# A minibinder on the strands of the bS18 acetyltransferase

The binder covered a surface made mostly of β-strands on the [ribosomal protein bS18]-alanine N-acetyltransferase of Gammaproteobacteria. This surface offered nonpolar side chains, backbone groups available for hydrogen bonding, and acidic residues in the adjoining loops. All structures and effects described here were predicted, and none came from a binding measurement.

Target sequence: MIRAAQQSDLEAIMQVEQAAHSHPWAASIMQRYLEKPDVCWVLEYQQRVVAHAVVSVIADQAELLTIAVHPDYQGQGFGKQMAQQVIAVANAASAEQLFLEVRESNASAIALYELLGFCETGRRRNYYPTSGGREDALLFALPLL

Starting minibinder, 63 residues: QERVRALEREIDGGRATIHFFIRNGRVISLVLFENGRSYFSREYLEKYKGMTEEEAVEAAERQ

Predicted starting complex, target first:
């Protein structure tokens, strides 16, 4: 079940964020987004938060700022369900485009975004840190209905 | 039948790329990429929306 996140979800969200990302957001940053209505979303499975997303809509433009599925729950379609919820939120807010950034090495996320209709519209060189250096970010956009 | 057409142009003294989103041969939306950032512009959309791909490219090249 996907629902809007509440402040009481912060600890569970941060456990997922820290498990899923090599360079997770700080809890203070996540907390600031939780203060905004309809920005943070969680997927509950078996009474646990197993995925989350943060989507921001300003004027005609939506951005998927972060998305994570706990590693123990990946490969079960939860990432797709979360991404579809993000698209629905952006559409409900009447955004014209939904933007995201993704590590060029994240082949599974790229495949998912392409399946959902996102197209590459840019690249930021050496944007993301890695264990041995840095890698590019791919910029994707989805025109909304 | 969906595709993206990218076109580089000089805008305000800088290089930018216009990505036209094409459906059924016509522009339905666009994204600008400039200085490492992708963004939406309603002004640009209103100018190009509904044009055929060829019309949009010709109009952009005349700027």
């Amino acid at each position: 079940m996907i629902r809007a996140a509440q402040q009481s979800d912060l600890e569970a969200i941060m456990q997922v964020e820290q498990a899923a990302h090599s360079h997770p957001w700080a809890a203070s940053i996540m907390q600031r987004y939780l203060e905004k209505p309809d920005v943070c979303w969680v997927l509950e499975y078996q009474q646990r938060v197993v995925a989350h997303a943060v989507v921001s809509v300003i004027a005609d433009q939506a951005e998927l700022l972060t998305i994570a599925v706990h590693p123990d729950y990946q490969g079960q379609g939860f990432g797709k369900q979360m991404a579809q919820q993000v698209i629905a939120v952006a559409n409900a807010a009447s955004a014209e485009q939904l933007f995201l950034e993704v590590r060029e090495s994240n082949a599974s996320a790229i495949a998912l975004y392409e399946l959902l209709g996102f197209c590459e519209t840019g690249r930021r060189r050496n944007y993301y840190p890695t264990s041995g250096g840095r890698e590019d970010a791919l910029l994707f956009a989805l025109p909304l209905l | 039948q969906e595709r993206v057409r990218a076109l580089e142009r000089e805008i305000d003294g800088g290089r930018a790329t216009i990505h036209f989103f094409i459906r059924n041969g016509r522009v339905i939306s666009l994204v600008l990429f400039e200085n490492g950032r992708s963004y939406f512009s309603r002004e640009y959309l209103e100018k190009y929306k509904g044009m055929t791909e060829e019309e949009a490219v010709e109009a952009a090249e005349r700027q």

In the starting model, binder Val4 on strand 1 lay against target Cys119. Strand 2 carried binder His19 and Phe21, strand 3 Ser29, Val31 and Phe33, and strand 4 Ser38, together covering the area around target Phe99 and Thr121. The backbone of binder Gly36 hydrogen-bonded to target Arg124, while binder Phe40 and Arg42 faced target Asp60 and Glu96.

Each variant was made from the best design so far, called the reference, and compared with it. All substitutions were in the binder.

## Strands 2 and 4 around target Thr121

With Ser38Arg, the binder was predicted to rank far below the starting design. The serine on strand 4 had rested against target Phe99 and hydrogen-bonded to target Thr121, including its backbone. The arginine variant could not be placed reliably, perhaps because a long, charged side chain did not suit this partly nonpolar site.

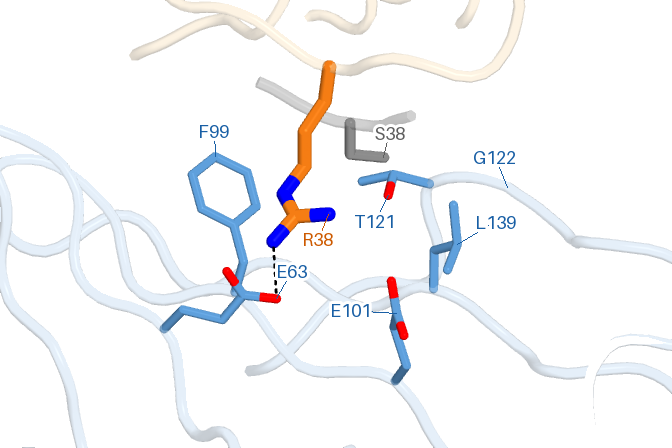
Ser38Arg near target Phe99, Thr121 and Leu139, with the old side chain gray, the new one orange and target residues blue. These views use one predicted model apiece and draw its polar contacts as dashes; the text follows the consensus of the predictions, so the two can differ.

Once Phe21Ile was introduced, the binder was expected to bind much more loosely. From strand 2, the ring had covered target Cys119, Thr121, Ala141 and Pro143, whereas isoleucine gave no dependable pose. Both residues are hydrophobic, so the patch probably required the reach and flat shape of the ring as well.

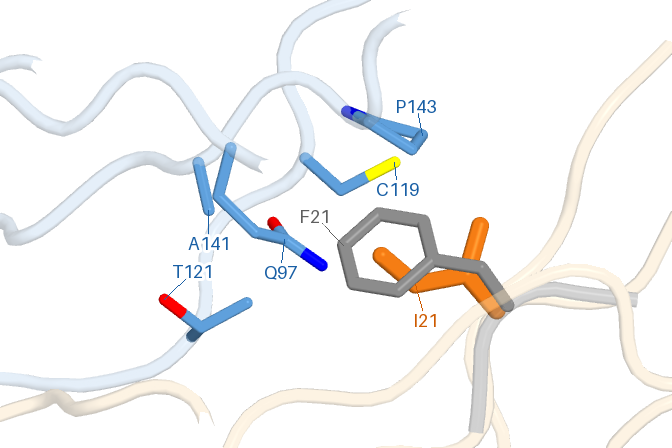
Phe21Ile beside target Cys119, Thr121, Ala141 and Pro143.

With Arg9Ala and Ser38Gln in place, computed binding was stronger, and this variant became the reference. Position 9 on strand 1 made no lasting contact in either form. Gln38 still touched target Phe99 and hydrogen-bonded to Thr121, but also reached target Leu139 and bonded to the backbone of Leu100 and Phe140. An amide can both donate and accept hydrogen bonds, which made glutamine the likelier contributor, although the substitutions were not separated. Elsewhere, binder His19 gained a bond to the backbone of target Thr121, binder Phe21 lost contact with that threonine, and binder Phe40 left target Phe99.

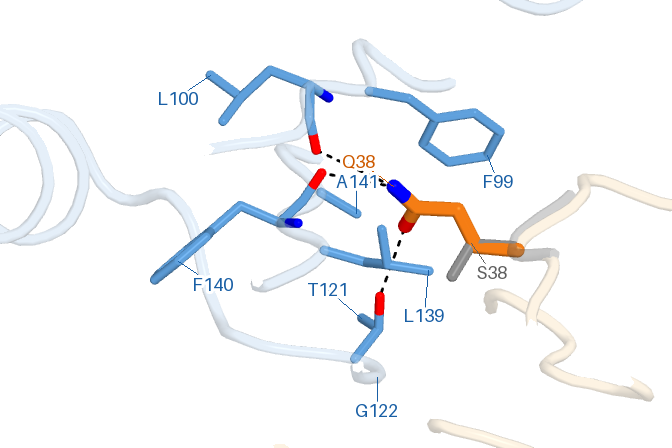
Ser38Gln among target Phe99, Leu100, Thr121, Leu139 and Phe140.

## The sheet and helix 1

After Phe21Gln, Leu30Glu and Leu45Phe, the binder showed a large predicted loss in affinity. Leu30 on strand 3 had only grazed target Gln97, as Leu45 on helix 1 had grazed target Glu96. No convincing complex emerged. Replacing the Phe21 ring with a polar group was a plausible cause, but the other changes could have contributed.

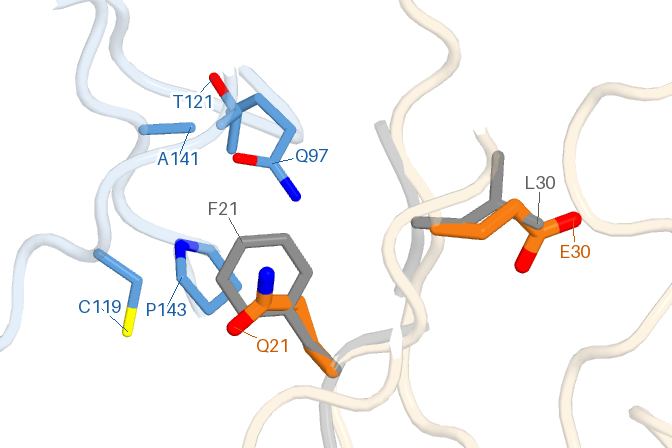
Phe21Gln and Leu30Glu laid onto the earlier design's pose, near target Gln97, Cys119 and Pro143.

With Gln38Pro, the design likely ranked far below the reference as a binder, and its position on the target was uncertain. Proline cannot reproduce the glutamine's bonds to target Leu100, Thr121 and Phe140. It also lacks a backbone NH and may have distorted strand 4.

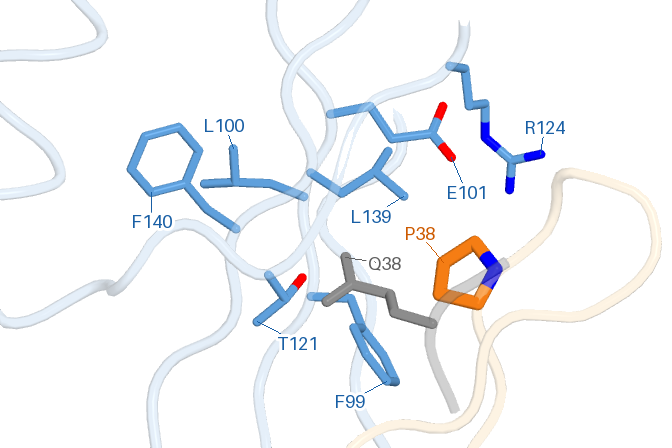
Gln38Pro facing target Phe99, Leu100, Thr121 and Phe140.

Carrying Leu45Pro, the binder was predicted to hold the target far more loosely. The leucine's marginal contact with target Glu96 did not explain this, and the variant had no reliable pose to inspect. Proline may have disrupted helix 1, which also presented binder Arg42 for salt bridges with target Asp60 and Glu96.

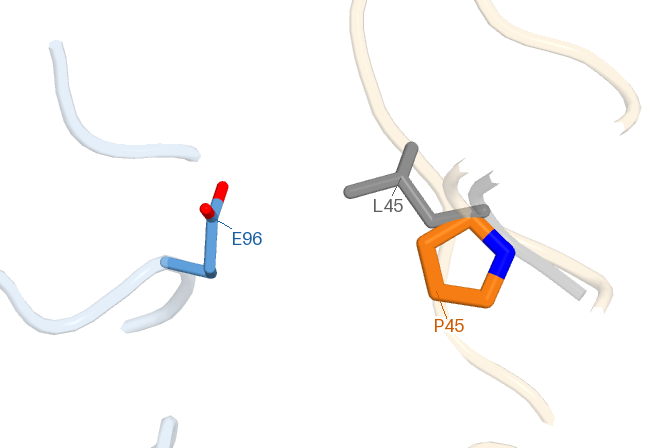
Leu45Pro laid onto the earlier design's pose, beside target Glu96.

With Phe33Arg and Gln38Pro in place, modelled binding was much weaker, without a well-defined complex. Phe33 on strand 3 had lain over target Gly122 and Leu139. Since Gln38Pro alone had already been very costly, the result said little about arginine at position 33.

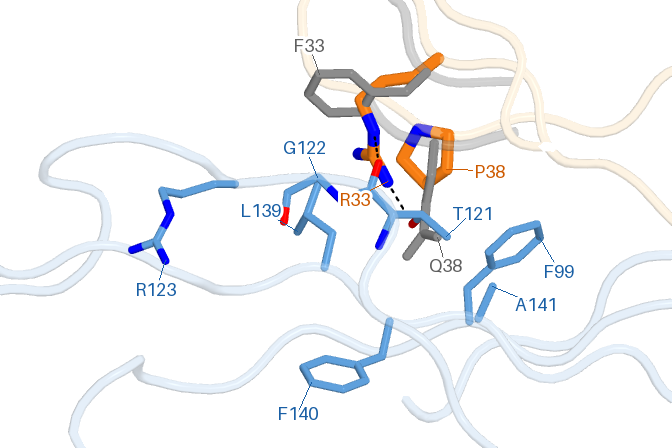
Gln38Pro and Phe33Arg near target Phe99, Thr121, Gly122 and Leu139.

## Strand 4 and the following loop

After Phe40Asn, predicted affinity fell sharply. The loop phenylalanine had leaned on target Asp60, Glu96 and Gln97, while its backbone bonded to target Gln61. Asparagine touched and hydrogen-bonded to target Gln97 alone, and the backbone of binder Leu30 gained a bond to the same residue. These new polar contacts apparently could not replace the ring's broad coverage and the loop's backbone attachment.

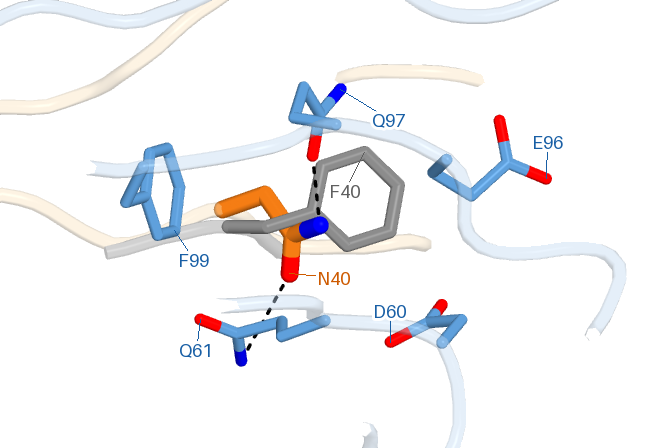
Phe40Asn beside target Asp60, Gln61, Glu96 and Gln97.

With Gln38His, the binder was computed to rank well below the reference. Histidine fitted against target Phe99, Leu139 and Phe140 and kept a hydrogen bond to Thr121, but the bonds to the target backbone at Leu100 and Phe140 disappeared. The large drop suggested that placing polar groups precisely mattered more here than filling the space.

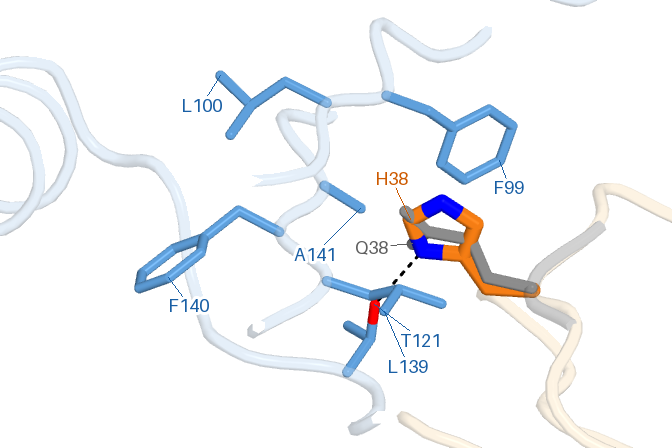
Gln38His among target Phe99, Leu100, Thr121, Leu139 and Phe140.

Once Phe40Met and Leu45Phe were introduced, the binder was expected to bind much less tightly. Met40 preserved the backbone bond to target Gln61 and lay against target Gln61, Glu96 and Gln97, but no longer met Asp60. Phe45, like leucine, merely brushed target Glu96. A flexible chain may have been a poor replacement for the ring at position 40, though an effect on helix 1 could not be excluded.

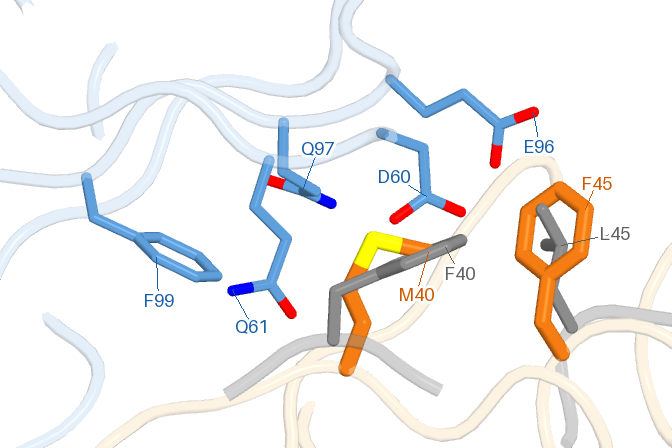
Phe40Met and Leu45Phe with target Asp60, Gln61, Glu96 and Gln97.

## The aromatic side chains of the binding face

With His19Tyr in place, predicted binding was stronger, and the substitution was carried forward. On strand 2, histidine had touched target Thr121 and hydrogen-bonded to its backbone. Tyrosine kept the packing without that bond in this model, and neighbouring binder Phe21 regained contact with the threonine. The larger ring may have improved how this strand fitted the target.

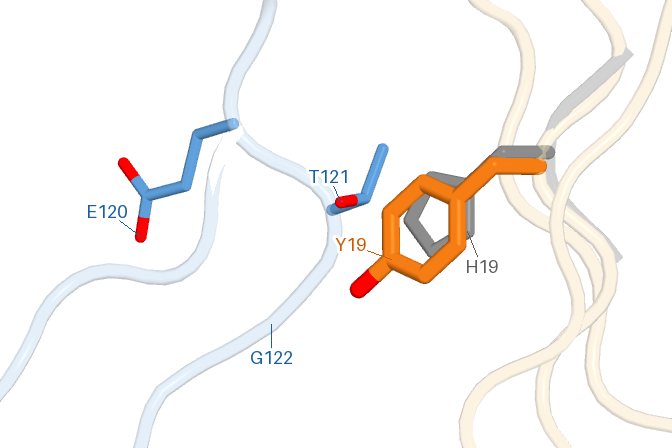
His19Tyr next to target Glu120, Thr121 and Gly122.

After Phe21Tyr, the binder showed a large computed loss in affinity against the new reference. The ring still met target Cys119 and Pro143, but exchanged its packing on target Thr121 and Ala141 for a hydrogen bond to the Ala141 backbone. Accommodating the hydroxyl, and stripping water from it, probably cost more than the bond returned.

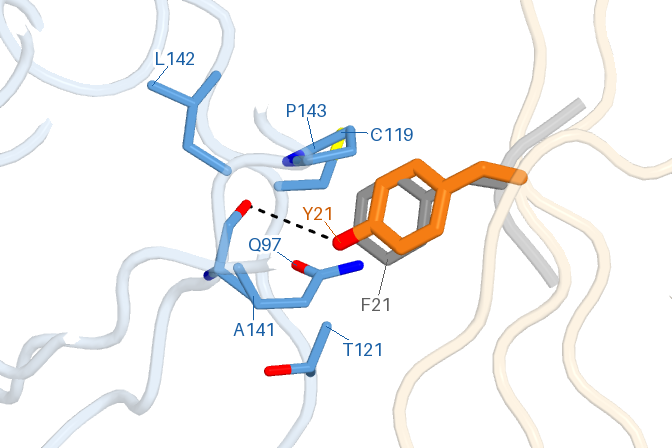
Phe21Tyr over target Cys119, Thr121, Ala141 and Pro143.

With Phe40Arg, the design likely ranked far beneath the reference as a binder. Phenylalanine had lain against target Asp60, Glu96 and Gln97, where a positive charge might have seemed attractive, yet arginine yielded no trustworthy pose. Binder Arg42 already paired with those acids, and position 40 seemed better suited to covering their carbon atoms with a ring.

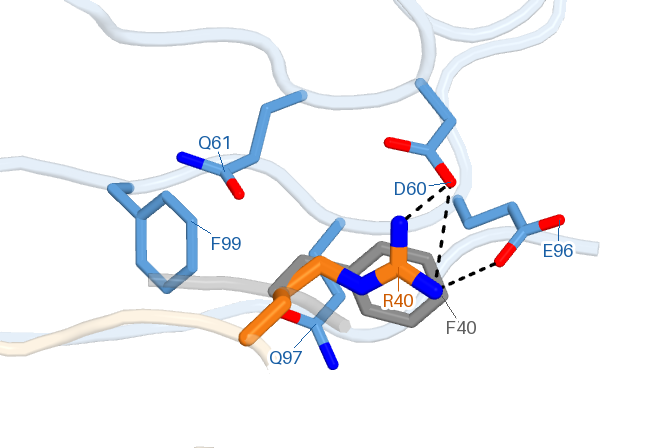
Phe40Arg near target Asp60, Gln61, Glu96 and Gln97.

Once Phe33Asn was introduced, the binder was predicted to bind more tightly, and it became the reference. Packing against target Gly122 and Leu139 gave way to a hydrogen bond with the backbone of target Thr121, while binder Phe40 lost contact with target Gln97. Glycine offers a ring little side-chain surface, so a short amide may have matched this exposed stretch of backbone better.

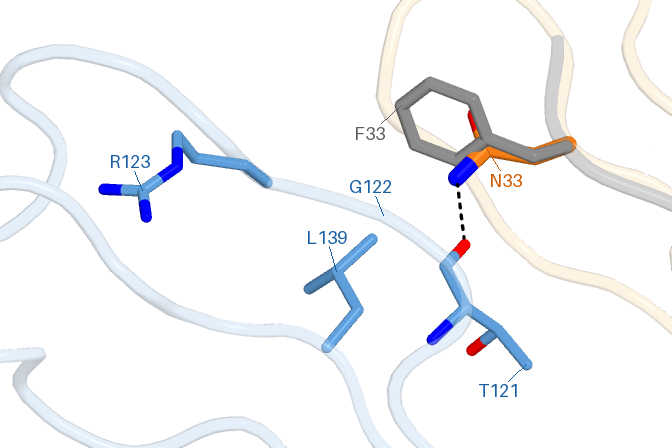
Phe33Asn beside target Thr121, Gly122 and Leu139.

## Around target Gln97 and Pro143

With Ser29Arg, Tyr39Phe and Phe40Ser in place, modelled binding was far weaker. On strand 3, Arg29 traded the serine's hydrogen bond to target Gln97 for bonds to the target backbone at Glu96 and Leu144, and touched Glu96 and Pro143. Position 39 on strand 4 stayed at the fringe of target Gln61 and Phe99. Ser40 kept the backbone bond to target Gln61 and added contacts there, but left Asp60 and Glu96 uncovered. Binder Leu30 gained a backbone bond to target Gln97, while binder Arg42 lost its salt bridge to target Glu96. The losses at the acidic loops plausibly outweighed the additions.

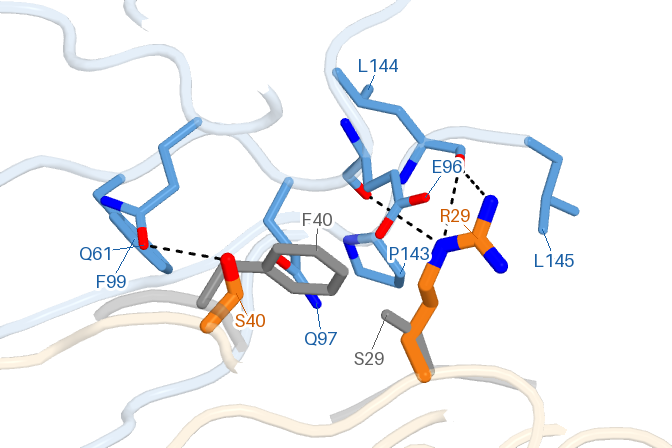
Phe40Ser and Ser29Arg with target Gln61, Glu96, Gln97, Pro143 and Leu144.

After Phe21Met and Tyr39Phe, expected affinity declined, though less severely than with the earlier replacements of Phe21. Methionine kept target Ala141 and Pro143 and reached Gln97, but gave up Cys119 and Thr121. Position 39 remained peripheral, and target Gln97 gained packing from binder Phe40 and a bond from the backbone of binder Leu30. A long nonpolar chain may have partly imitated the ring, although its effect was not isolated.

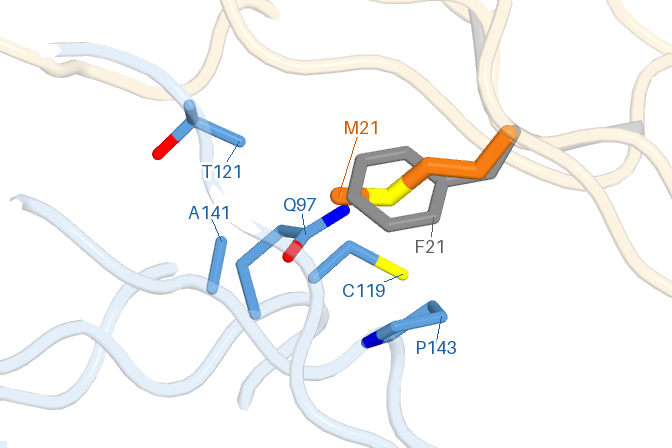
Phe21Met near target Gln97, Cys119, Thr121, Ala141 and Pro143.

With Glu2Ile, Ile28Val and Arg62Ala, the binder was predicted to rank above the reference, and all three were kept. Near the N-terminus, Glu2 had made no persistent contact, whereas Ile2 lightly touched target Pro143 and Leu145. On strand 3, Ile28 had skimmed target Pro143, and Val28 settled against target Leu145. Position 62 on helix 2 had no stable contact before or after. Binder Phe40 recovered target Gln97, and binder Phe21 lost target Ala141. A better nonpolar fit at this rim was a reasonable explanation, but no single substitution could be credited.

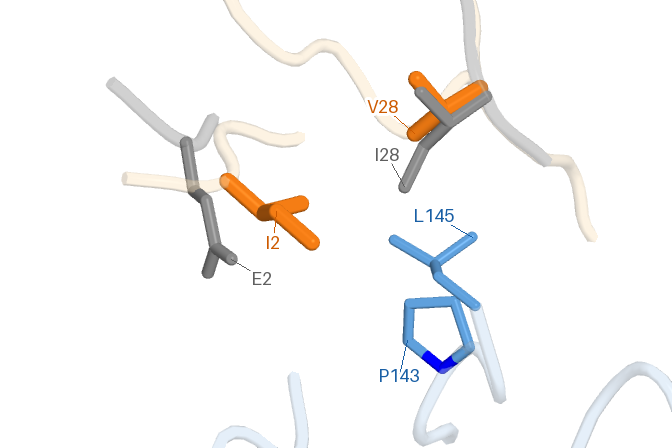
Ile28Val and Glu2Ile beside target Pro143 and Leu145.

Carrying Val28Glu, Leu30Phe and Phe40His, the binder was expected to bind far more loosely. Glu28 lost the valine's contact with target Leu145, while the backbone of Phe30 gained a bond to target Gln97. His40 retained the phenylalanine's contacts and added a hydrogen bond to target Glu96. However, binder Arg42 stopped packing against that glutamate, and binder Arg37 approached the like-charged target Arg124. Binder Tyr19 also lost a bond to the backbone of target Thr121, which the reference had by then acquired. The penalty may thus have been spread across the interface.

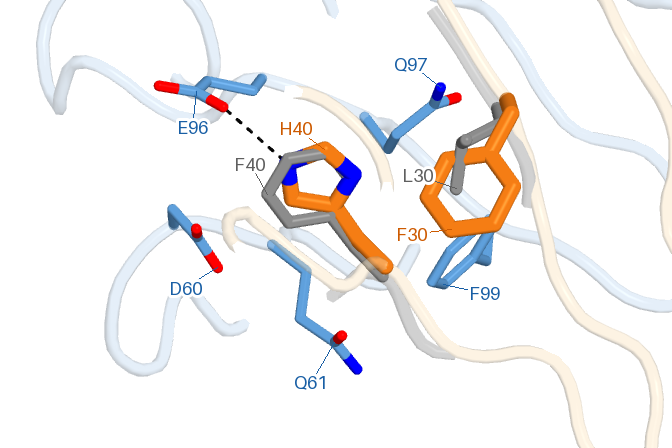
Phe40His and Leu30Phe with target Asp60, Gln61, Glu96 and Gln97.

With Phe21Asn, Asn33Val and Arg42Val in place, computed binding was much weaker, and no pose could be assigned with confidence. The variant removed the ring over target Cys119, Thr121 and Pro143, the amide facing the target backbone at Thr121, and the charge paired with target Asp60 and Glu96. Any of these losses could have mattered.

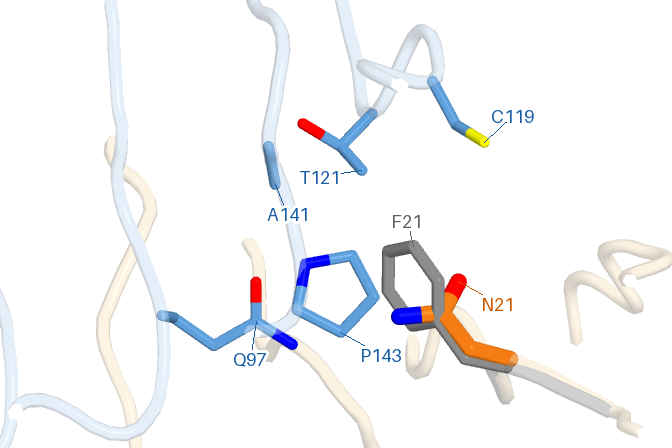
Phe21Asn laid onto the earlier design's pose, near target Cys119, Thr121 and Pro143.

## The interface as a whole

The best design combined Glu2Ile, Arg9Ala, His19Tyr, Ile28Val, Phe33Asn, Ser38Gln and Arg62Ala. It was predicted to rank far above the starting binder, and its interface was modelled with confidence.

Final sequence: QIRVRALEAEIDGGRATIYFFIRNGRVVSLVLNENGRQYFSREYLEKYKGMTEEEAVEAAEAQ

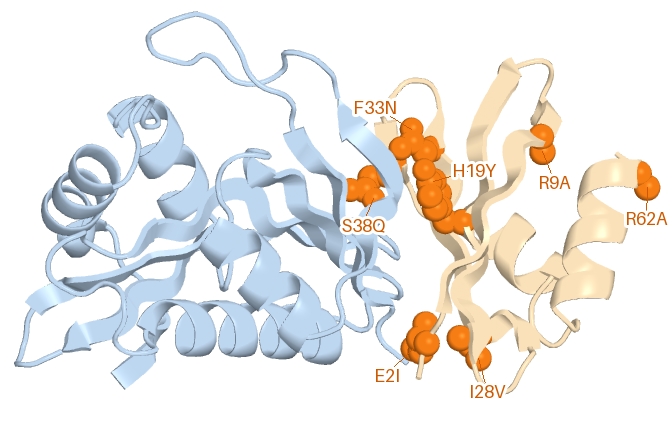
The whole final complex, with the target pale blue, the binder pale orange and side chains that differ from the start as orange spheres.

The predictions favored phenylalanine at binder position 21, over target Cys119, Thr121 and Pro143, and at position 40, against target Asp60, Glu96 and Gln97. They also favored neutral amides that reached the target backbone: binder Gln38 toward target Leu100 and Phe140, and binder Asn33 toward target Thr121. Tyrosine was preferred to histidine at position 19. Nonpolar residues at positions 2 and 28 appeared to suit the rim near target Leu145, although that evidence came from combined substitutions. Binder Val4, Ser29, Val31, Gly36 and the salt-bridging Arg42 completed the interface, but none was tested alone.

The predictions argued against proline at binder positions 38 and 45, arginine at 38 or 40, histidine at 38, and every variant that replaced Phe21 or Phe40. For this target, they favored adding hydrogen bonds along the exposed backbone while leaving the packing of those rings intact.